Side-chain swaps in a nanobody against a PIN domain-containing protein

The site on this PIN domain-containing protein posed a mixed chemical problem. Its helices and loops placed aspartates and glutamates, which are costly to strip of water, right beside nonpolar side chains, and a nanobody had to accommodate both. All structures and outcomes here came from computation, with nothing measured at the bench.

Target sequence: MAAYTTDAVSLLVYLVDALPQEADQVFAEAEAGETVIKTPSTAIAEVLYSVSRDKDIRGISLTGTPEDARQALVGNGPISVAPVGNAELAEYAQLLDEFSIHDGLIVASHRAQETDAILTTDGVISNAGYKTIWE

Starting nanobody: QVQLQESGGGLEQPGGSLRLSCATSGVTNSFSRMGWYRQAPGKQRELVATFNRKGNTRYADFVEGRFTISRDNAKNTVYLQMNGLRPEDTAVYYCHAERVNLSTFERNHYWGQGTQVTVSS

In silico complex, binder last:
């Protein structure tokens, strides 16, 4: 069963139903139980914070509550939350020369969880040689 | 309230064709996804074909190019053209729609009552 790592932006775009073709296919497969989508707990925290601030994503206002977002993603949704524990921090410690805090934690989760690709629009991650999906 | 009504099922011989229709009470381009699932007796319901709001399609592997999903937004109707029918395609076929409530992020799922497709020699 294929497994993917997501970042906070991908989750926000999913919440407002604005995913591009390839990312949408992966989320649809996860909703059907055919793939696994993992995200570090820090990315979920970023999503909940963004929702609390009513940020606009792709021109769409985030008018739901943080609890609504948590339920839609994790409680009743397709996302498995990955820990940010000792193994993830060990990977993260090796990435600080290359990545920002947010990107570094995503890549660290990808490595520690051994997922097959990263769902992200971030060119820094793809240019560093990681397999990414977006389109 | 969203309502989905399937039609077009029936009895067919192997190698034959059927066209399933799903009339909706909602505008088809307002759904995040629409599609068809099937359930044979004693089996779990399984995906057959879907499309998303942008028109991207996905088919289960067992379809092997034999079925085509399409929509007519003017008629608020989704179709499944089923060609090359096989006995193992015998099942109840359900129309499915998913809508995102942008105020709560809730994804609501709607199902029709199903239409029987039977393929036997």
């Amino acid at each position: 069963m294929a497994a993917y790592t997501t970042d906070a932006v991908s989750l926000l775009v999913y919440l407002v139903d604005a995913l591009p073709q390839e990312a949408d296919q992966v989320f649809a497969e996860a909703e059907a139980g055919e793939t696994v989508i993992k995200t570090p707990s820090t990315a979920i925290a970023e999503v909940l914070y963004s929702v609390s601030r009513d940020k606009d994503i792709r021109g769409i206002s985030l008018t739901g509550t943080p609890e609504d977002a948590r339920q839609a993603l994790v409680g009743n949704g397709p996302i498995s939350v990955a820990p940010v524990g000792n193994a993830e921090l060990a990977e993260y410690a090796q990435l600080l020369d290359e990545f920002s805090i947010h990107d570094g934690l995503i890549v660290a989760s990808h490595r520690a969880q051994e997922t097959d690709a990263i769902l992200t629009t971030d060119g820094v991650i793809s240019n560093a040689g990681y397999k990414t999906i977006w389109e | 309230q969203v309502q989905l009504q399937e039609s077009g099922g029936g009895l067919e011989q192997p190698g034959g064709s059927l066209r399933l229709s799903c009339a909706t009470s909602g505008v088809t381009n307002s759904f995040s996804r629409m599609g068809w699932y099937r359930q044979a007796p004693g089996k779990q319901r399984e995906l057959v074909a879907t499309f998303n709001r942008k028109g991207n399609t996905r088919y289960a592997d067992f379809v092997e190019g034999r079925f085509t999903i399409s929509r007519d937004n003017a008629k608020n109707t989704v179709y499944l053209q089923m060609n090359g029918l096989r006995p193992e395609d015998t099942a109840v076929y359900y129309c499915h729609a998913e809508r995102v409530n942008l105020s709560t992020f809730e994804r609501n799922h709607y199902w029709g009552q199903g239409t029987q497709v039977t393929v036997s020699s």

Numbering ran sequentially along each chain and followed no antibody scheme. Every swap was made in the nanobody, and each design was built on and compared with the baseline, the best design up to that point.

The first design carried N52R in CDR2, where the asparagine had hydrogen-bonded to the target's D24. It scored level with the baseline and was not kept. The arginine formed a salt bridge with D24, packed against it and reached the backbone of the target's D17, but the nanobody's R33 lost its packing on the target's A28. Gains and losses may have cancelled.

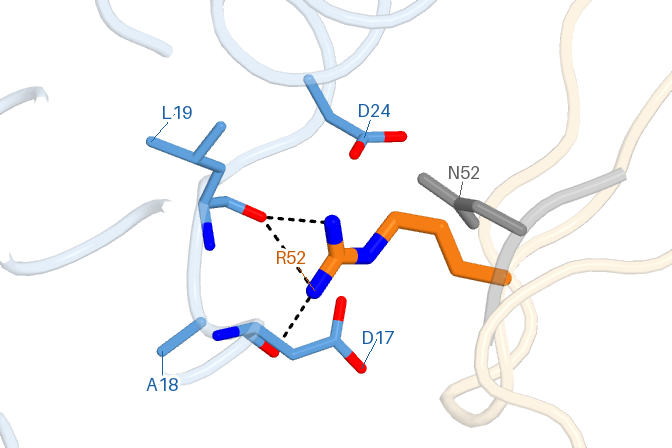
N52R near the target's D17 and D24, with the old side chain gray, the new one orange and target residues blue. These views use one predicted model apiece and draw its polar contacts as dashes; the text counts only contacts that most of the models share.

R107S shortened a CDR3 arginine that had lain against the target's Y14, hydrogen-bonded to its side chain and backbone, and paired with the target's E31. The result was a poorer predicted binder. It could not be placed on the target with confidence, but serine presumably had neither the reach nor the charge to replace those contacts.

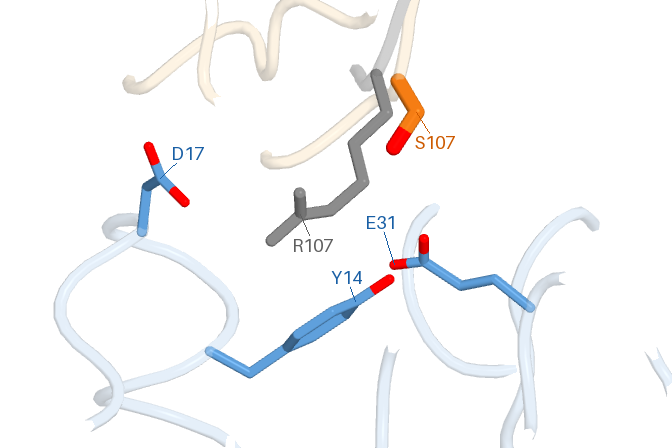
R107S overlaid on the earlier design's pose, with the target's Y14, D17 and E31.

E98L/F105I changed two CDR3 residues. E98 had sat near the like charge of the target's E31, while F105 had filled a patch formed by the target's L15, V51, L62, G64, D68 and A69. The pair scored below the baseline, and its binding geometry was uncertain. Isoleucine may have covered less of the patch, or leucine may have suited the charged surroundings poorly; the two could not be separated.

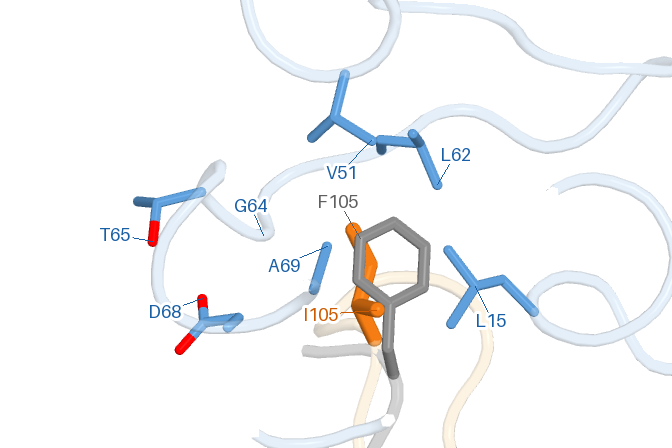
F105I among target residues including L15, V51, L62 and A69.

In CDR1, R33Y replaced an arginine that had bridged to the target's D24 and E31, hydrogen-bonded to the D24 backbone and rested on A28. This design was expected to be a weaker binder. No reliable model of the complex emerged, though losing a positive charge between two carboxylates was a likely cause.

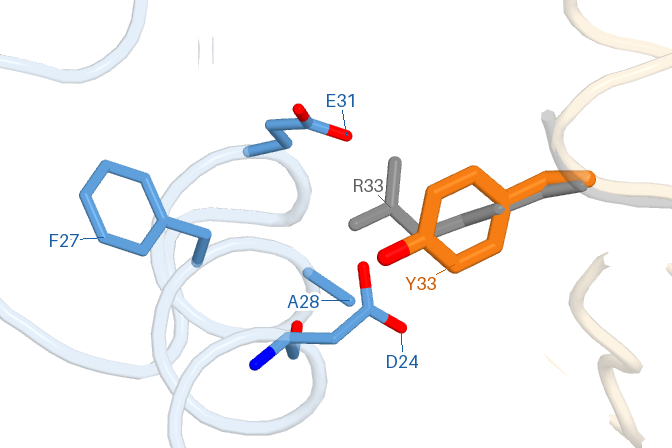
R33Y overlaid on the earlier design's pose, near the target's D24, A28 and E31.

Next door, S32D altered a serine that had only grazed the target's D17. It scored below the baseline, with no dependable placement. The aspartate probably brought a repulsive charge close to D17.

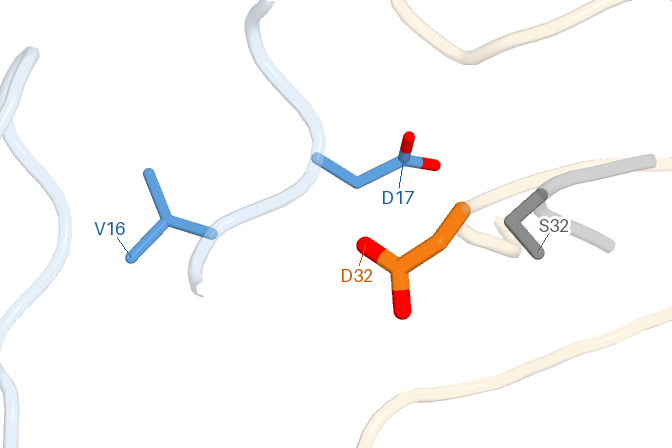
S32D beside the target's V16 and D17.

R53K/V100F combined swaps in CDR2 and CDR3. Both old residues had met the target's D17, R53 through a salt bridge and V100 through packing. The design was a better predicted binder and became the baseline. K53 kept the salt bridge, and F100 spread across the target's L15, V16 and D17. The nanobody's L102 gained contact with the target's I60, while R33 lost its bridge to E31. Wider nonpolar coverage by the ring was a plausible explanation, although neither swap was tested alone.

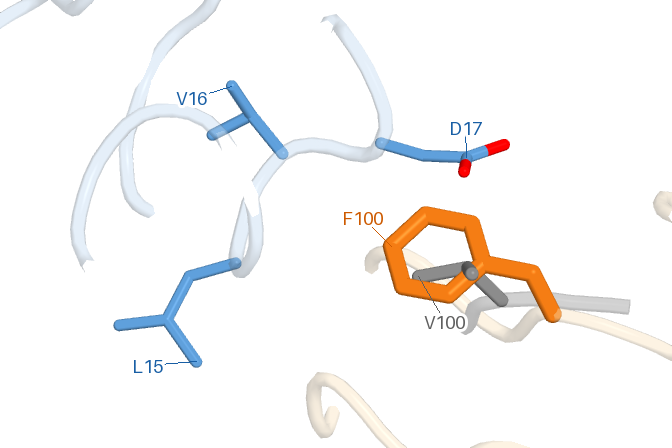
V100F with the target's L15, V16 and D17.

S32R/R107Q lengthened the serine at the edge of the target's D17 and neutralized the arginine that, in this baseline, held the target's Y14 and bridged to both D17 and E31. It scored far below the baseline, and its position on the target was unresolved. Losing the R107 salt bridges would fit the earlier serine result, but crowding by the new R32 could also have contributed.

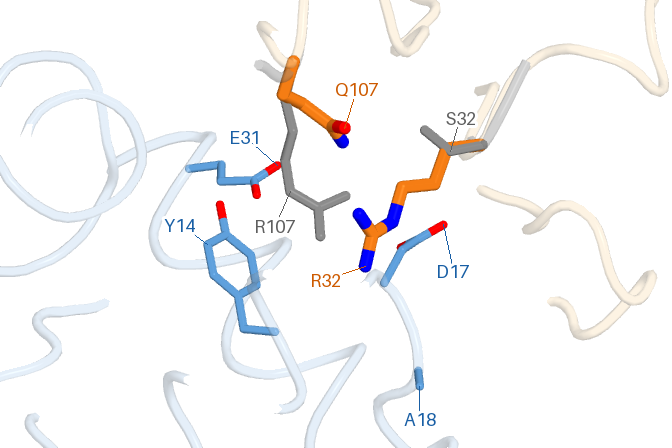
S32R/R107Q overlaid on the earlier design's pose, with the target's Y14, D17 and E31.

In N52D/L102F, the asparagine had hydrogen-bonded to the target's D24, and the CDR3 leucine had packed on the target's V16 and I60 with a backbone hydrogen bond to T63. A much weaker binder was expected from this pair. Without a trustworthy model, two explanations stayed open: aspartate could have repelled D24, and phenylalanine could have been too bulky for the leucine's space.

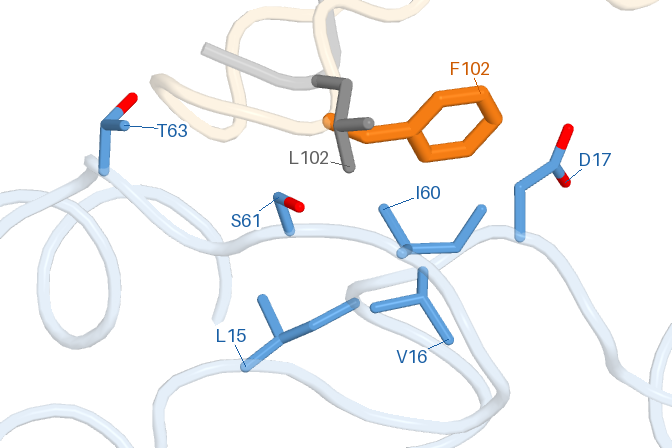
L102F near the target's V16, I60 and T63.

R58D reversed the charge of a CDR2 residue that by then packed only on the target's Q25. The design scored below the baseline and gave no clear binding geometry. The target's E29 and E34 lay nearby and probably disfavored another carboxylate.

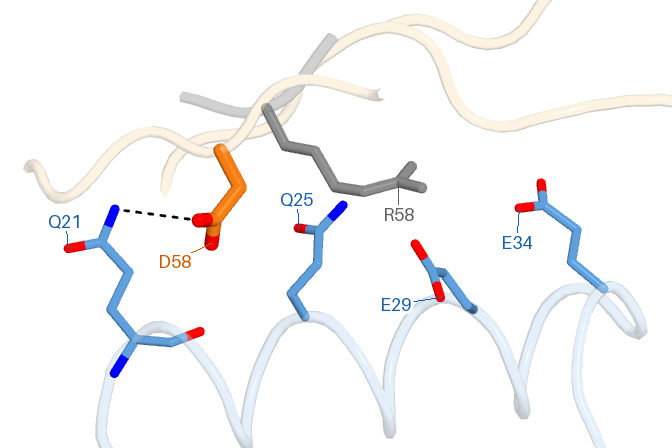
R58D with the target's Q21, Q25, E29 and E34.

L102F/F105K changed both the leucine lying on the target's V16 and I60 and the ring seated among its L15, V51 and L62. This was a far poorer predicted binder, and its contacts could not be read reliably. Burying a lysine in a largely nonpolar patch would be costly, but L102F was again present, so its share remained unknown.

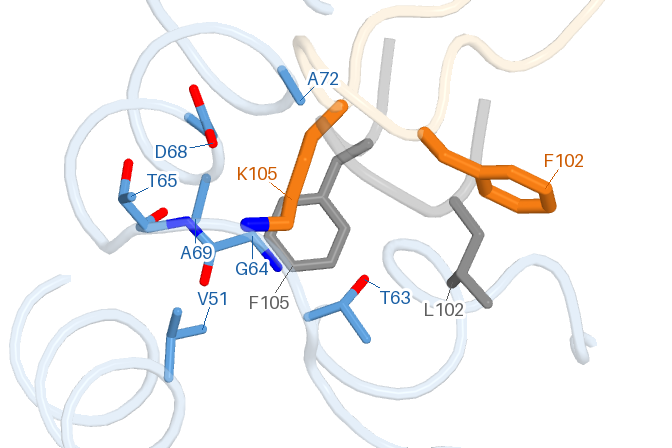
L102F/F105K overlaid on the earlier design's pose, with target residues including V51, T63 and D68.

F105T changed only the phenylalanine in that patch. It scored far below the baseline. Although the modelled placement was doubtful, this swap isolated the position and suggested that a small, partly polar side chain could not supply the ring's packing.

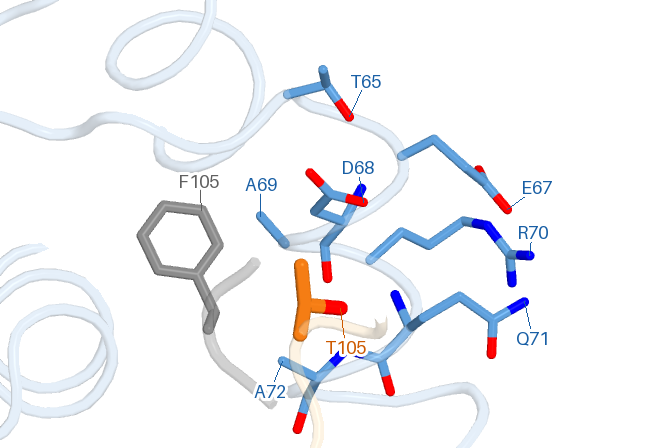
F105T overlaid on the earlier design's pose, near the target's D68, A69 and A72.

R58H exchanged the arginine resting on the target's Q25 for histidine. The design was expected to be a stronger binder, and the swap was carried forward. Histidine kept the packing and added a hydrogen bond to Q25. Taken with R58D, this suggested that the position needed no positive charge and benefited from a compact hydrogen-bonding partner that was not acidic.

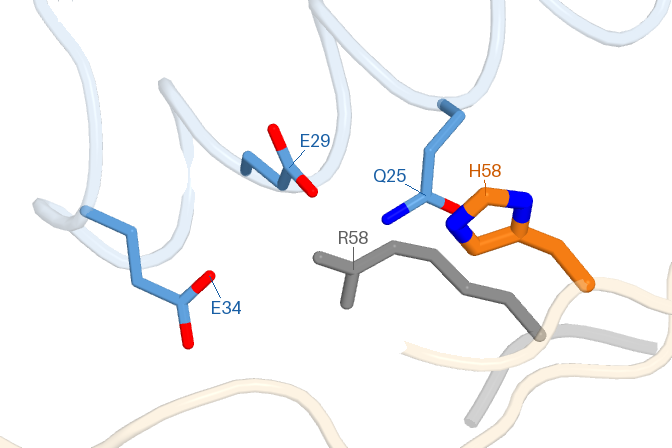
R58H with the target's Q25, E29 and E34.

F105Y added a hydroxyl to the ring packed against the target's L15, V51, L62 and their neighbors. Its score was essentially unchanged, so the baseline stayed. Tyrosine preserved the packing and hydrogen-bonded to the backbone of the target's T63 and G64, and the nanobody's H58 gained a bond to the target's E29. However, L102 lost its backbone bond to T63, so the hydroxyl seemed largely to trade one interaction for another.

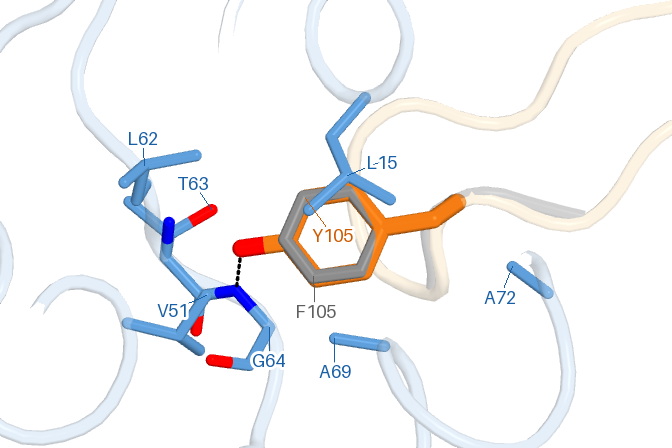
F105Y among the target's L15, V51, L62, T63 and G64.

T104N/F105Y paired the same change to that ring with a swap at a CDR3 threonine that had scarcely reached the target's D68. It was neither a better nor a poorer predicted binder and was set aside. N104 packed on D68, Y105 bonded to the G64 backbone but lost the target's V51, and R33 regained its contact with A28. These rearrangements apparently brought no net benefit.

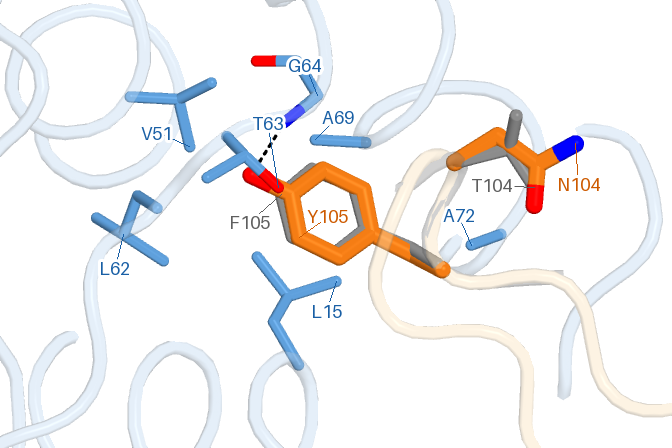
T104N/F105Y with target residues including L15, V51, L62 and G64.

E98Q neutralized the glutamate that, in this baseline, sat close to the target's D17 and E31. It scored above the baseline and was kept. Glutamine hydrogen-bonded to E31, while the nanobody's T57 lost a backbone bond to the target's Q21. An amide of nearly the same shape probably turned a repulsion into an attraction.

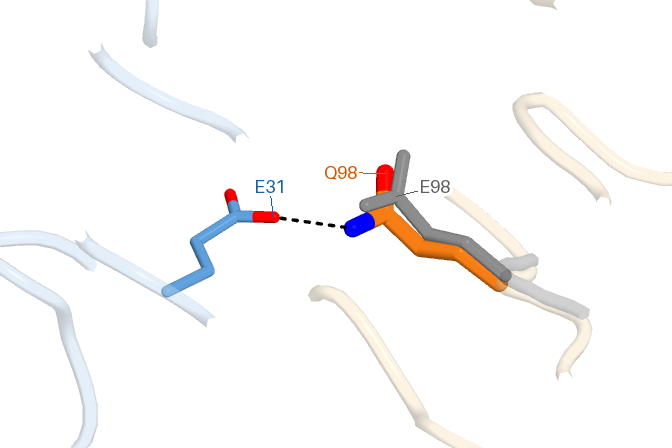
E98Q beside the target's E31.

The best design overall carried R53K/R58H/E98Q/V100F. It was expected to be a much stronger binder than the starting nanobody, although confidence in its modelled interface was only moderate.

Final nanobody: QVQLQESGGGLEQPGGSLRLSCATSGVTNSFSRMGWYRQAPGKQRELVATFNKKGNTHYADFVEGRFTISRDNAKNTVYLQMNGLRPEDTAVYYCHAQRFNLSTFERNHYWGQGTQVTVSS

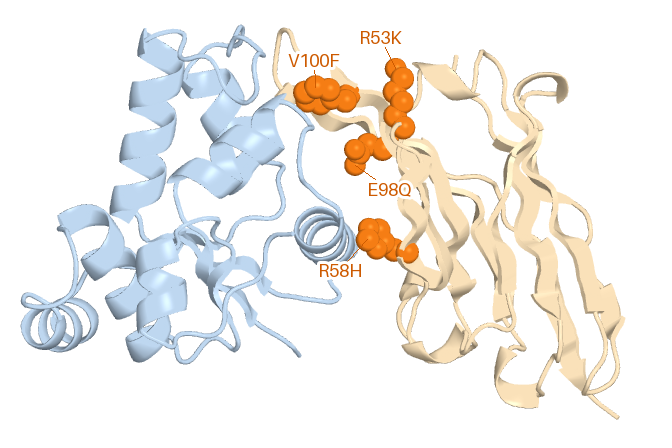
The final complex, with the target pale blue, the nanobody pale orange and the side chains that differ from the start as orange spheres.

The predictions favored a binder with a nonpolar CDR3 core: an aromatic ring at 105 against the target's L15, V51 and L62, leucine at 102 on V16 and I60, and probably phenylalanine at 100 over L15 and V16. Around that core, they favored arginine at 107 for the target's Y14, D17 and E31, and arginine at 33 for D24. Hydrogen-bonding side chains suited the rest, with glutamine at 98 facing E31, histidine at 58 facing Q25 and asparagine at 52 facing D24. The predictions argued against acidic residues at 32, 58 and 98, a small side chain at 105, and the loss of either key arginine. They also cast doubt on L102F and N52D, which appeared only in combinations, and showed no gain from arginine at 52 or tyrosine at 105.